Edits to a minibinder for a bacterial IS200-like transposase

The target was a bacterial IS200-like transposase protein.

Target sequence: MPYRLNPSYANQFYHIYNRGNNRENIFFESRNYLYFLQRLLEIFNNKIDLIAYCLMPNHYHLTVIPLNDGEIEKAMQKISTGYTRAINKSLNRTGHLFSGRYKSKLIPDDNYLIHLVRYIHLNPVRAGLVDRLEDWEFSSYRE

Starting binder sequence: MSLDEIYRLIYEEAALLVERFRRGELSEEEAERLIREVVRRIARANGLSDEYAVYIFYDPGTGIWVVLLRLRDDHRYFDFD

Here is the predicted structure of the unmutated complex.
């Protein structure tokens, strides 16, 4: 793929993230968060291990390990398309929900992963959404 | 120079680049490249050319730059809130 400098490789750690178009929310109510998580788990099943996540009103972060080369690209296309379609139908809107294509960065090893997971779990507290990490139900902190 | 002092120098120079980014003087790609170059230059100046690694990202959702840095076997986390 001429558009990708570093396609996803099996058994490596990846940081996946994206945000809403024009800083708008991508999750509007609890069922939106739960639907996104349900799609992640269904599509990731036996293809991608989900290590950690945090879903914020206007953006998300995932850390993952694909089991085979190229699995992230396939999965995230399905998730983004399906979720956008569901939200647009539910809210009677058209157009792009996300600012663009998701970002994907290789995480070099376990030590980097640990720090990154801590960072993404802190997002709800740093954003003032909750006072304590365990109070944000749309992250993997309690898991 | 001690690892703590090396980390401090890297942090201080990266902070200046983050300020330039926030003023609109650097794109995300330019800021990342320049921060990576700061790490490379300071590591090289201290005999660590083959003994460092760095992971950098800008979180557009929070506006925070994050730098994860390894010098030898030591790992440090910085962010610029």
């Amino acid at each position: 793929m001429p558009y990708r400098l570093n396609p996803s490789y099996a058994n490596q750690f990846y940081h996946i993230y994206n945000r809403g178009n024009n800083r708008e929310n991508i999750f509007f109510e609890s069922r939106n968060y739960l639907y996104f998580l349900q799609r992640l788990l269904e599509i990731f099943n036996n293809k991608i291990d989900l290590i950690a996540y945090c879903l914020m009103p206007n953006h998300y972060h995932l850390t993952v390990i694909p089991l085979n080369d190229g699995e992230i690209e396939k999965a995230m296309q399905k998730i983004s398309t399906g979720y956008t379609r569901a939200i647009n139908k539910s809210l009677n809107r058209t157009g792009h929900l996300f600012s663009g294509r998701y970002k994907s960065k290789l995480i070099p090893d376990d030590n980097y992963l640990i720090h990154l997971v801590r960072y993404i779990h802190l997002n709800p507290v740093r954003a003032g959404l909750v006072d304590r990490l365990e109070d944000w139900e749309f992250s993997s902190y309690r898991e | 120079m001690s690892l703590d002092e090396i980390y401090r120098l890297i942090y201080e120079e990266a902070a200046l680049l983050v300020e330039r980014f926030r003023r609109g003087e650097l794109s995300e790609e330019e800021a990342e490249r320049l921060i990576r170059e700061v790490v490379r230059r300071i590591a090289r100046a201290n005999g660590l050319s083959d003994e460092y690694a760095v992971y950098i990202f800008y979180d557009p959702g929070t506006g925070i730059w994050v730098v994860l840095l390894r010098l030898r076997d030591d790992h440090r986390y910085f962010d610029f809130d």

All structures and binding effects described here were computed, not measured.

1. V54S changed a residue in the binder's first strand, where valine only grazed the target's Tyr112. Predicted affinity rose, and this mutant replaced the starting design as the baseline, the best design so far. Serine made similarly faint contact with Tyr112, so the contacts did not explain the gain.

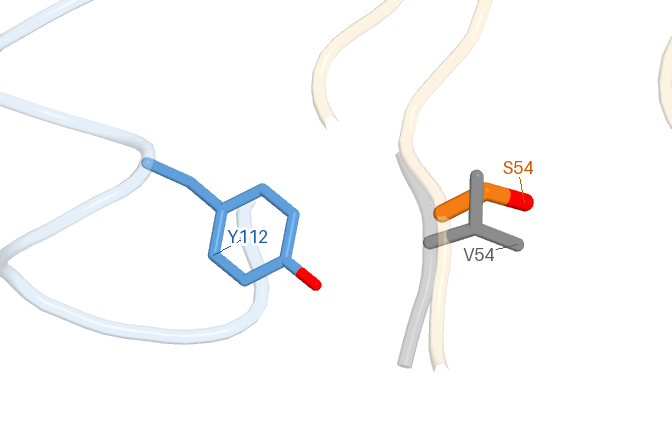
V54S beside the target's Tyr112, with the old side chain in gray, the new one in orange and target residues in blue. Here and below, any dashes link polar atoms that lie close in one sampled model; only those that persist from model to model count as bonds in the text.

2. L68A shortened a leucine in the binder's second strand that rested against the target's helical residues Tyr112 and His115. The edit was predicted to be severely damaging and was dropped. Alanine reached only Tyr112. Some hydrogen bonds appeared elsewhere, but other packing and the salt bridge from binder Asp81 to target Arg126 were lost. A methyl group was probably too small to fill the space against the helix.

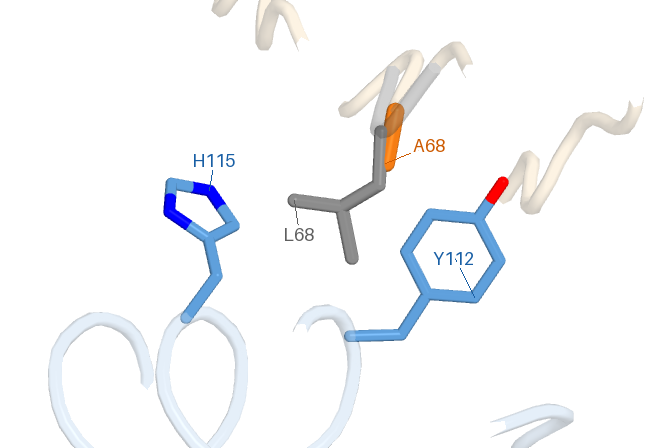
L68A with the target's Tyr112 and His115.

3. P60V replaced a binder loop proline that lay against the target's Tyr17 and Arg19. Predicted affinity fell sharply, and proline stayed. The mutant could not be placed reliably on the target. Valine branches close to the backbone and may have suited the loop's shape poorly.

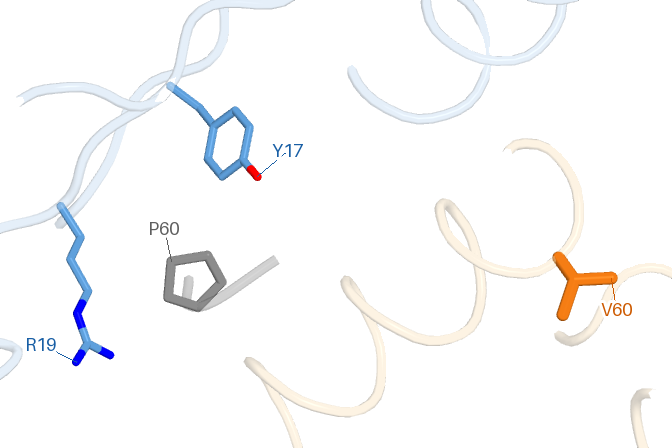
P60V laid onto the baseline's pose, with the target's Tyr17 and Arg19.

4. H75Q altered the binder's third strand, where histidine touched the target's Asn111 and Tyr112. It was predicted to be damaging and was not kept. Glutamine retained Asn111 but lost Tyr112, and binder Tyr55 stopped packing against target His15, although binder Pro60 gained a backbone hydrogen bond to target Arg19. A flat ring probably met Tyr112 better than a flexible amide did.

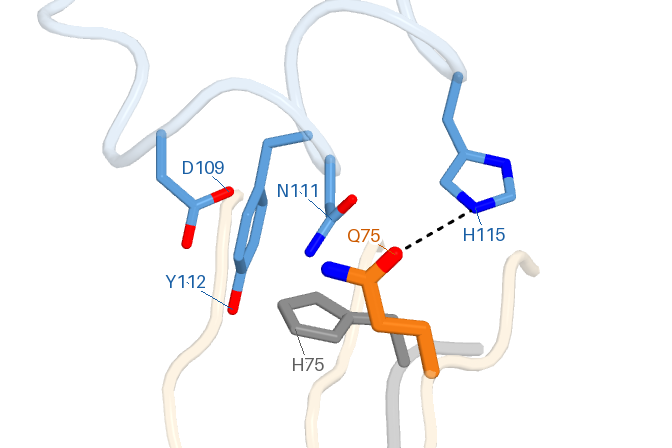
H75Q with the target's Asp109, Asn111, Tyr112 and His115.

5. L69Q put a polar side chain in the binder's second strand, replacing a leucine that only brushed the target's Tyr112. Predicted affinity dropped steeply, leaving the baseline unchanged. No dependable binding arrangement emerged. So faint a contact could hardly explain this, and the leucine may instead have supported the binder's own fold.

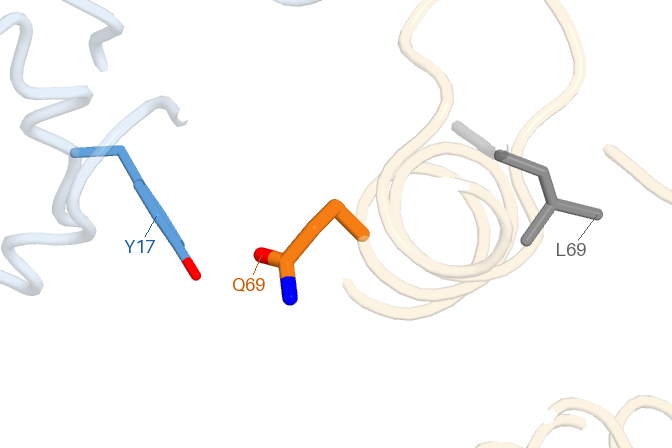
L69Q laid onto the baseline's pose, with the target's Tyr17.

6. D59R reversed a charge in the binder's first strand, where aspartate nestled against the target's His61 and Tyr119 and hydrogen-bonded to both. The edit was predicted to be highly damaging and was discarded. The mutant's position on the target was uncertain. Arginine is much longer and its side chain donates hydrogen bonds, so it probably could not stand in for a compact acceptor.

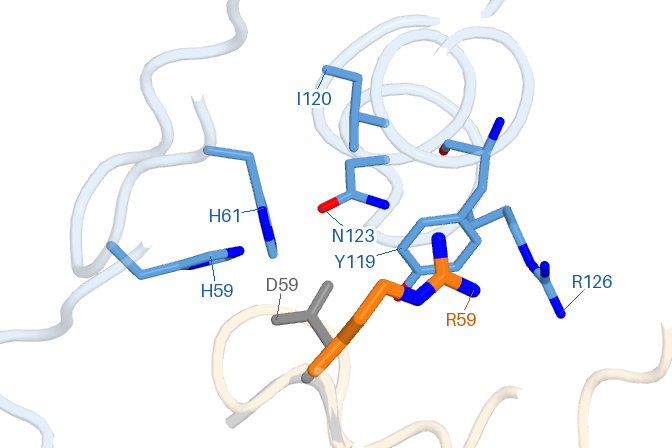
D59R laid onto the baseline's pose, with target residues including His59, His61, Tyr119 and Asn123.

7. D59Q placed a neutral amide at the same binder position, replacing the aspartate bonded to the target's His61 and Tyr119. Predicted affinity fell a long way, and aspartate was retained. The model gave no trustworthy complex. Polarity alone seemed insufficient, though the lost charge and the added length could not be separated as causes.

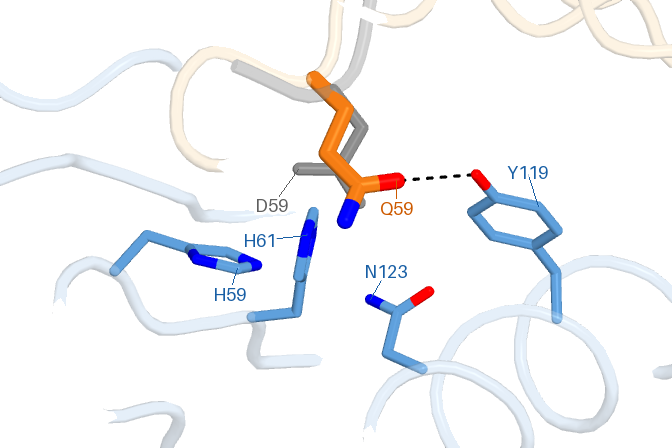
D59Q with the target's His59, His61, Tyr119 and Asn123.

8. P60E exchanged the binder's loop proline, which contacted the target's Tyr17 and Arg19, for an acidic residue. This was predicted to be advantageous, and it joined V54S in the baseline. Glutamate gave up Tyr17 but still lay along Arg19, formed salt bridges with target Arg19 and Lys103, and hydrogen-bonded through the backbone to target Arg23. A carboxylate on a long, flexible side chain probably suited this positively charged patch.

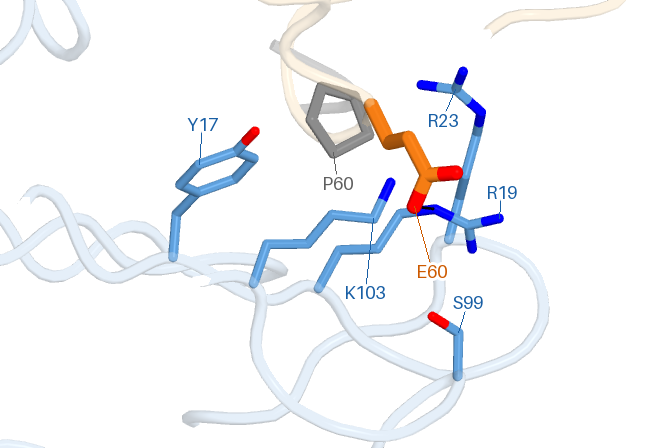
P60E with target residues including Tyr17, Arg19, Arg23 and Lys103.

9. T62M replaced a threonine in the same binder loop that hydrogen-bonded to the target's Tyr119. Predicted affinity rose, and the edit was carried forward. Methionine lost that bond but settled against target His59, Asn123, Arg126 and Ala127. The broader packing of a long nonpolar side chain apparently outweighed the polar contact.

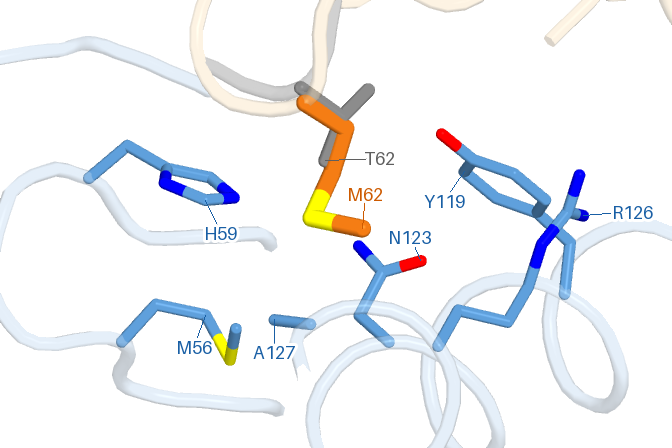
T62M with the target's Met56, His59, Tyr119, Asn123, Arg126 and Ala127.

10. A53T enlarged a residue in the binder's first strand whose backbone hydrogen-bonded to the target's Tyr112. It was predicted to be tolerated, with no clear gain, so alanine stayed. Threonine kept the backbone bond and added further hydrogen bonding and packing with Tyr112, as binder Ser54 and Arg70 also formed backbone bonds to it. The extra bonds may merely have replaced ones to water.

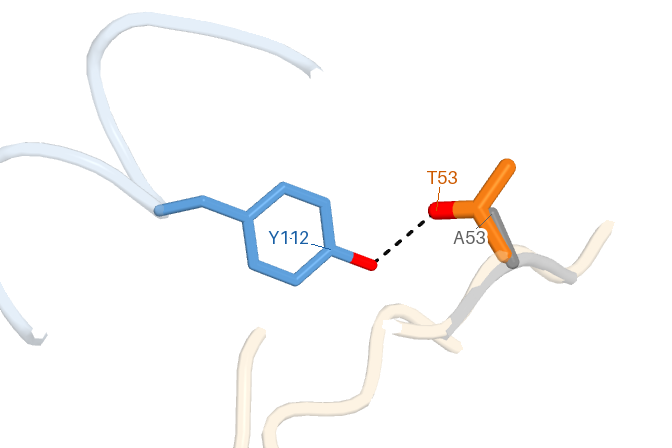
A53T beside the target's Tyr112.

11. D79E lengthened an acidic side chain in the binder's third strand that formed a salt bridge with the target's Arg126. Predicted affinity fell, and the baseline stood. Glutamate preserved the bridge and also touched target Tyr119, but binder Asp81 lost its own bridge to Arg126. The shorter aspartate probably let both acids share the arginine.

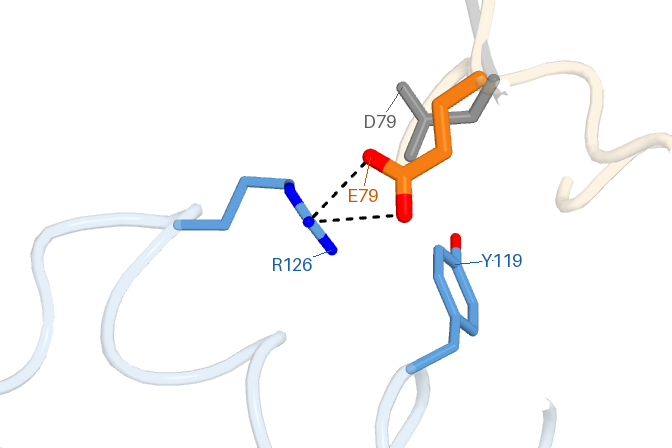
D79E with the target's Tyr119 and Arg126.

12. E28R reversed a charge on the binder's second helix, where glutamate made a salt bridge with the target's Lys103. The edit was predicted to be damaging and was set aside. Arginine formed no lasting contact with the target. Losing the attraction to Lys103, and perhaps being repelled by it, was the likely cause.

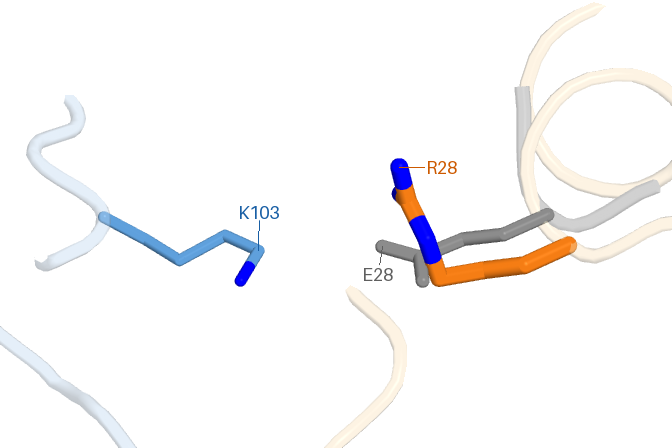
E28R with the target's Lys103.

13. M62A trimmed the binder's loop methionine, which lay against the target's His59, Asn123, Arg126 and Ala127. Predicted affinity declined, so methionine remained. Alanine made only glancing contact with target His59, Tyr119 and Asn123. Together with the threonine comparison, this suggested that the position rewarded a side chain long enough to cover the patch.

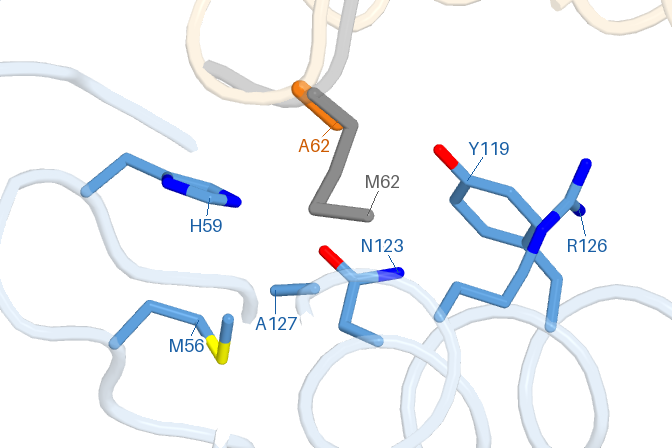
M62A with the target's Met56, His59, Tyr119, Asn123, Arg126 and Ala127.

14. H75Y substituted a larger ring for the binder histidine that touched the target's Asn111 and Tyr112. Predicted affinity was essentially unchanged, and the baseline kept histidine. Tyrosine held both contacts and added packing and a hydrogen bond with target Asp109. Set beside the glutamine mutant, this suggested that a ring against Tyr112 mattered more than reaching Asp109.

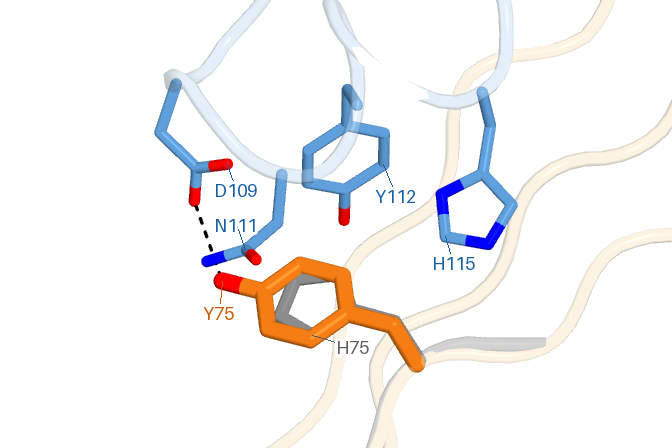
H75Y with the target's Asp109, Asn111, Tyr112 and His115.

15. E60D shortened the binder's loop glutamate by a methylene group. In the current baseline, that glutamate lay against the target's Arg19 and Arg23, formed salt bridges with both, and made a backbone hydrogen bond to Arg23. The edit was predicted to be very damaging and was not adopted. The mutant had no well-defined placement. Charge alone was evidently not enough, and since uncharged proline had been workable, aspartate may have disturbed the loop's shape as well as shortening its reach.

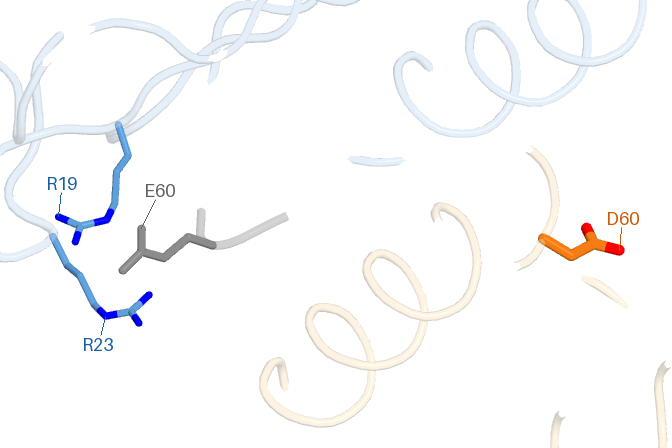
E60D laid onto the baseline's pose, with the target's Arg19 and Arg23.

16. D59A removed the binder carboxylate that sat against the target's His61 and Tyr119 and by now hydrogen-bonded to target Asn123 as well as to them. Predicted affinity fell drastically, and the edit was dropped. The complex could not be modelled with confidence. Alanine was unlikely to crowd the site, which pointed to the loss of the aspartate's interactions as the cause.

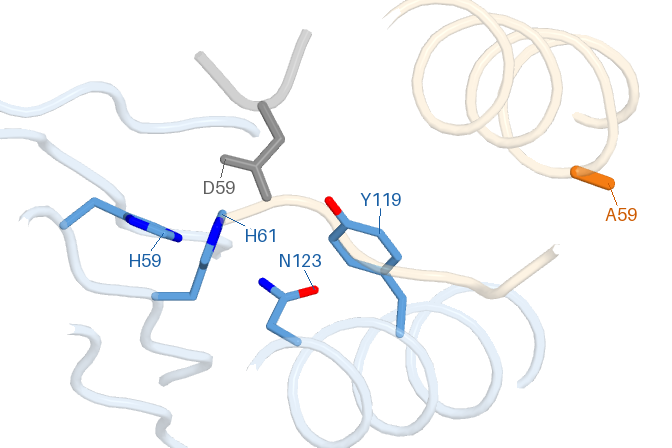
D59A laid onto the baseline's pose, with the target's His59, His61, Tyr119 and Asn123.

17. D59L gave the binder a nonpolar side chain of roughly similar shape in place of the aspartate bonded to the target's His61, Tyr119 and Asn123. It was predicted to be severely damaging, and aspartate stayed. No reliable binding mode was found. Filling the space apparently could not replace the hydrogen bonds, and all the substitutions here were consistent with a need for a short carboxylate.

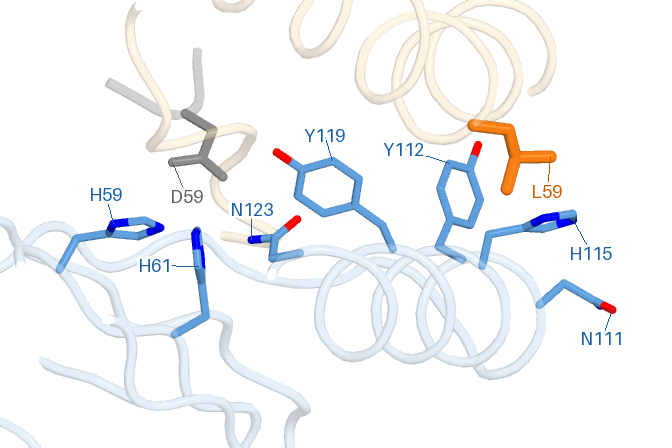
D59L laid onto the baseline's pose, with target residues including His59, His61, Tyr119 and Asn123.

18. L68W introduced a bulky ring in the binder's second strand, where leucine met the target's Tyr112 and His115. Predicted affinity fell, and leucine was kept. Tryptophan held those contacts and extended to target Leu116 and Tyr119, but binder Phe57, Ile64 and Tyr77 all lost their packing with Tyr119. It probably crowded these neighbors out. Given the alanine result, a medium-sized side chain seemed to fit best.

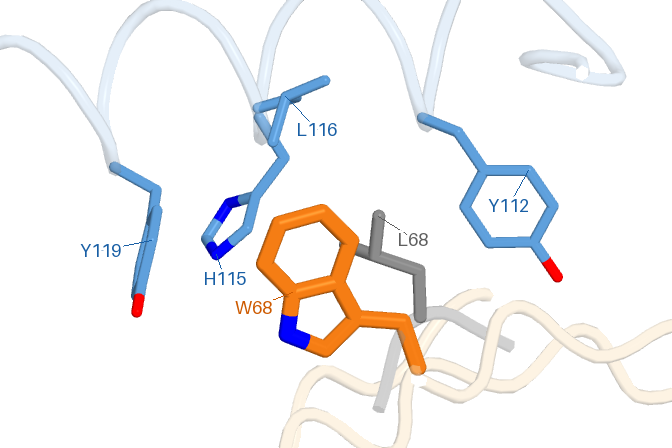
L68W with the target's Tyr112, His115, Leu116 and Tyr119.

19. E60W put a large aromatic residue in the binder's loop, replacing the glutamate paired with the target's Arg19 and Arg23. A large fall in affinity was predicted, and the baseline was retained. Where the mutant would sit was unclear. Tryptophan could not form the salt bridges and, unlike the compact proline, may have been too bulky for the loop.

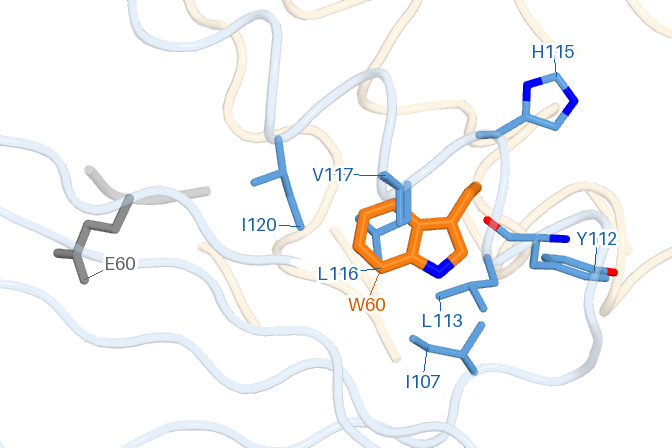
E60W laid onto the baseline's pose, with target residues including Tyr112, His115 and Leu116.

The best design overall was the mutant from trial 9, carrying V54S, P60E and T62M. Its predicted affinity was far higher than that of the starting design, and its interface was modelled with confidence.

Final binder sequence: MSLDEIYRLIYEEAALLVERFRRGELSEEEAERLIREVVRRIARANGLSDEYASYIFYDEGMGIWVVLLRLRDDHRYFDFD

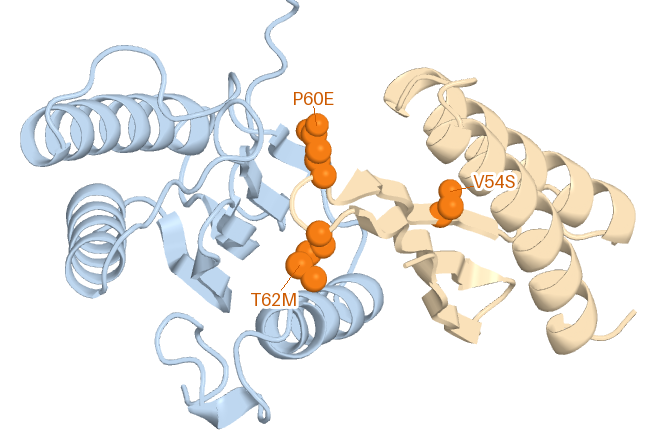
The whole final complex, with the target in pale blue, the binder in pale orange and the side chains that differ from the start as orange spheres.

The predictions favored a binder with precisely placed acids. Binder Asp59, facing the target's His61, Tyr119 and Asn123, accepted none of the replacements tried. Glutamate was best at binder position 60, beside target Arg19 and Arg23, where proline was workable but valine, aspartate and tryptophan were very poor. The preferred length differed by site, since binder position 79 favored aspartate over glutamate against target Arg126. Binder position 28 favored glutamate over arginine opposite target Lys103.

Along the target helix bearing Tyr112, His115 and Tyr119, the predictions favored well-fitted packing: a medium nonpolar residue such as leucine at binder position 68 and a histidine or tyrosine ring at 75. Binder position 62 favored the long methionine, reaching target His59, Asn123, Arg126 and Ala127. Binder Tyr55 and Phe57 also made broad contact, and Glu32 paired with target Lys105, but these were never edited. Serine at binder position 54 and leucine at 69 were preferred despite scarcely meeting the target.

On these predictions, the things to avoid were removing or resizing the key acids, placing a positive charge opposite target Lys103, shrinking binder positions 62 or 68, making position 69 polar, and adding bulk that displaced existing packing around target Tyr119.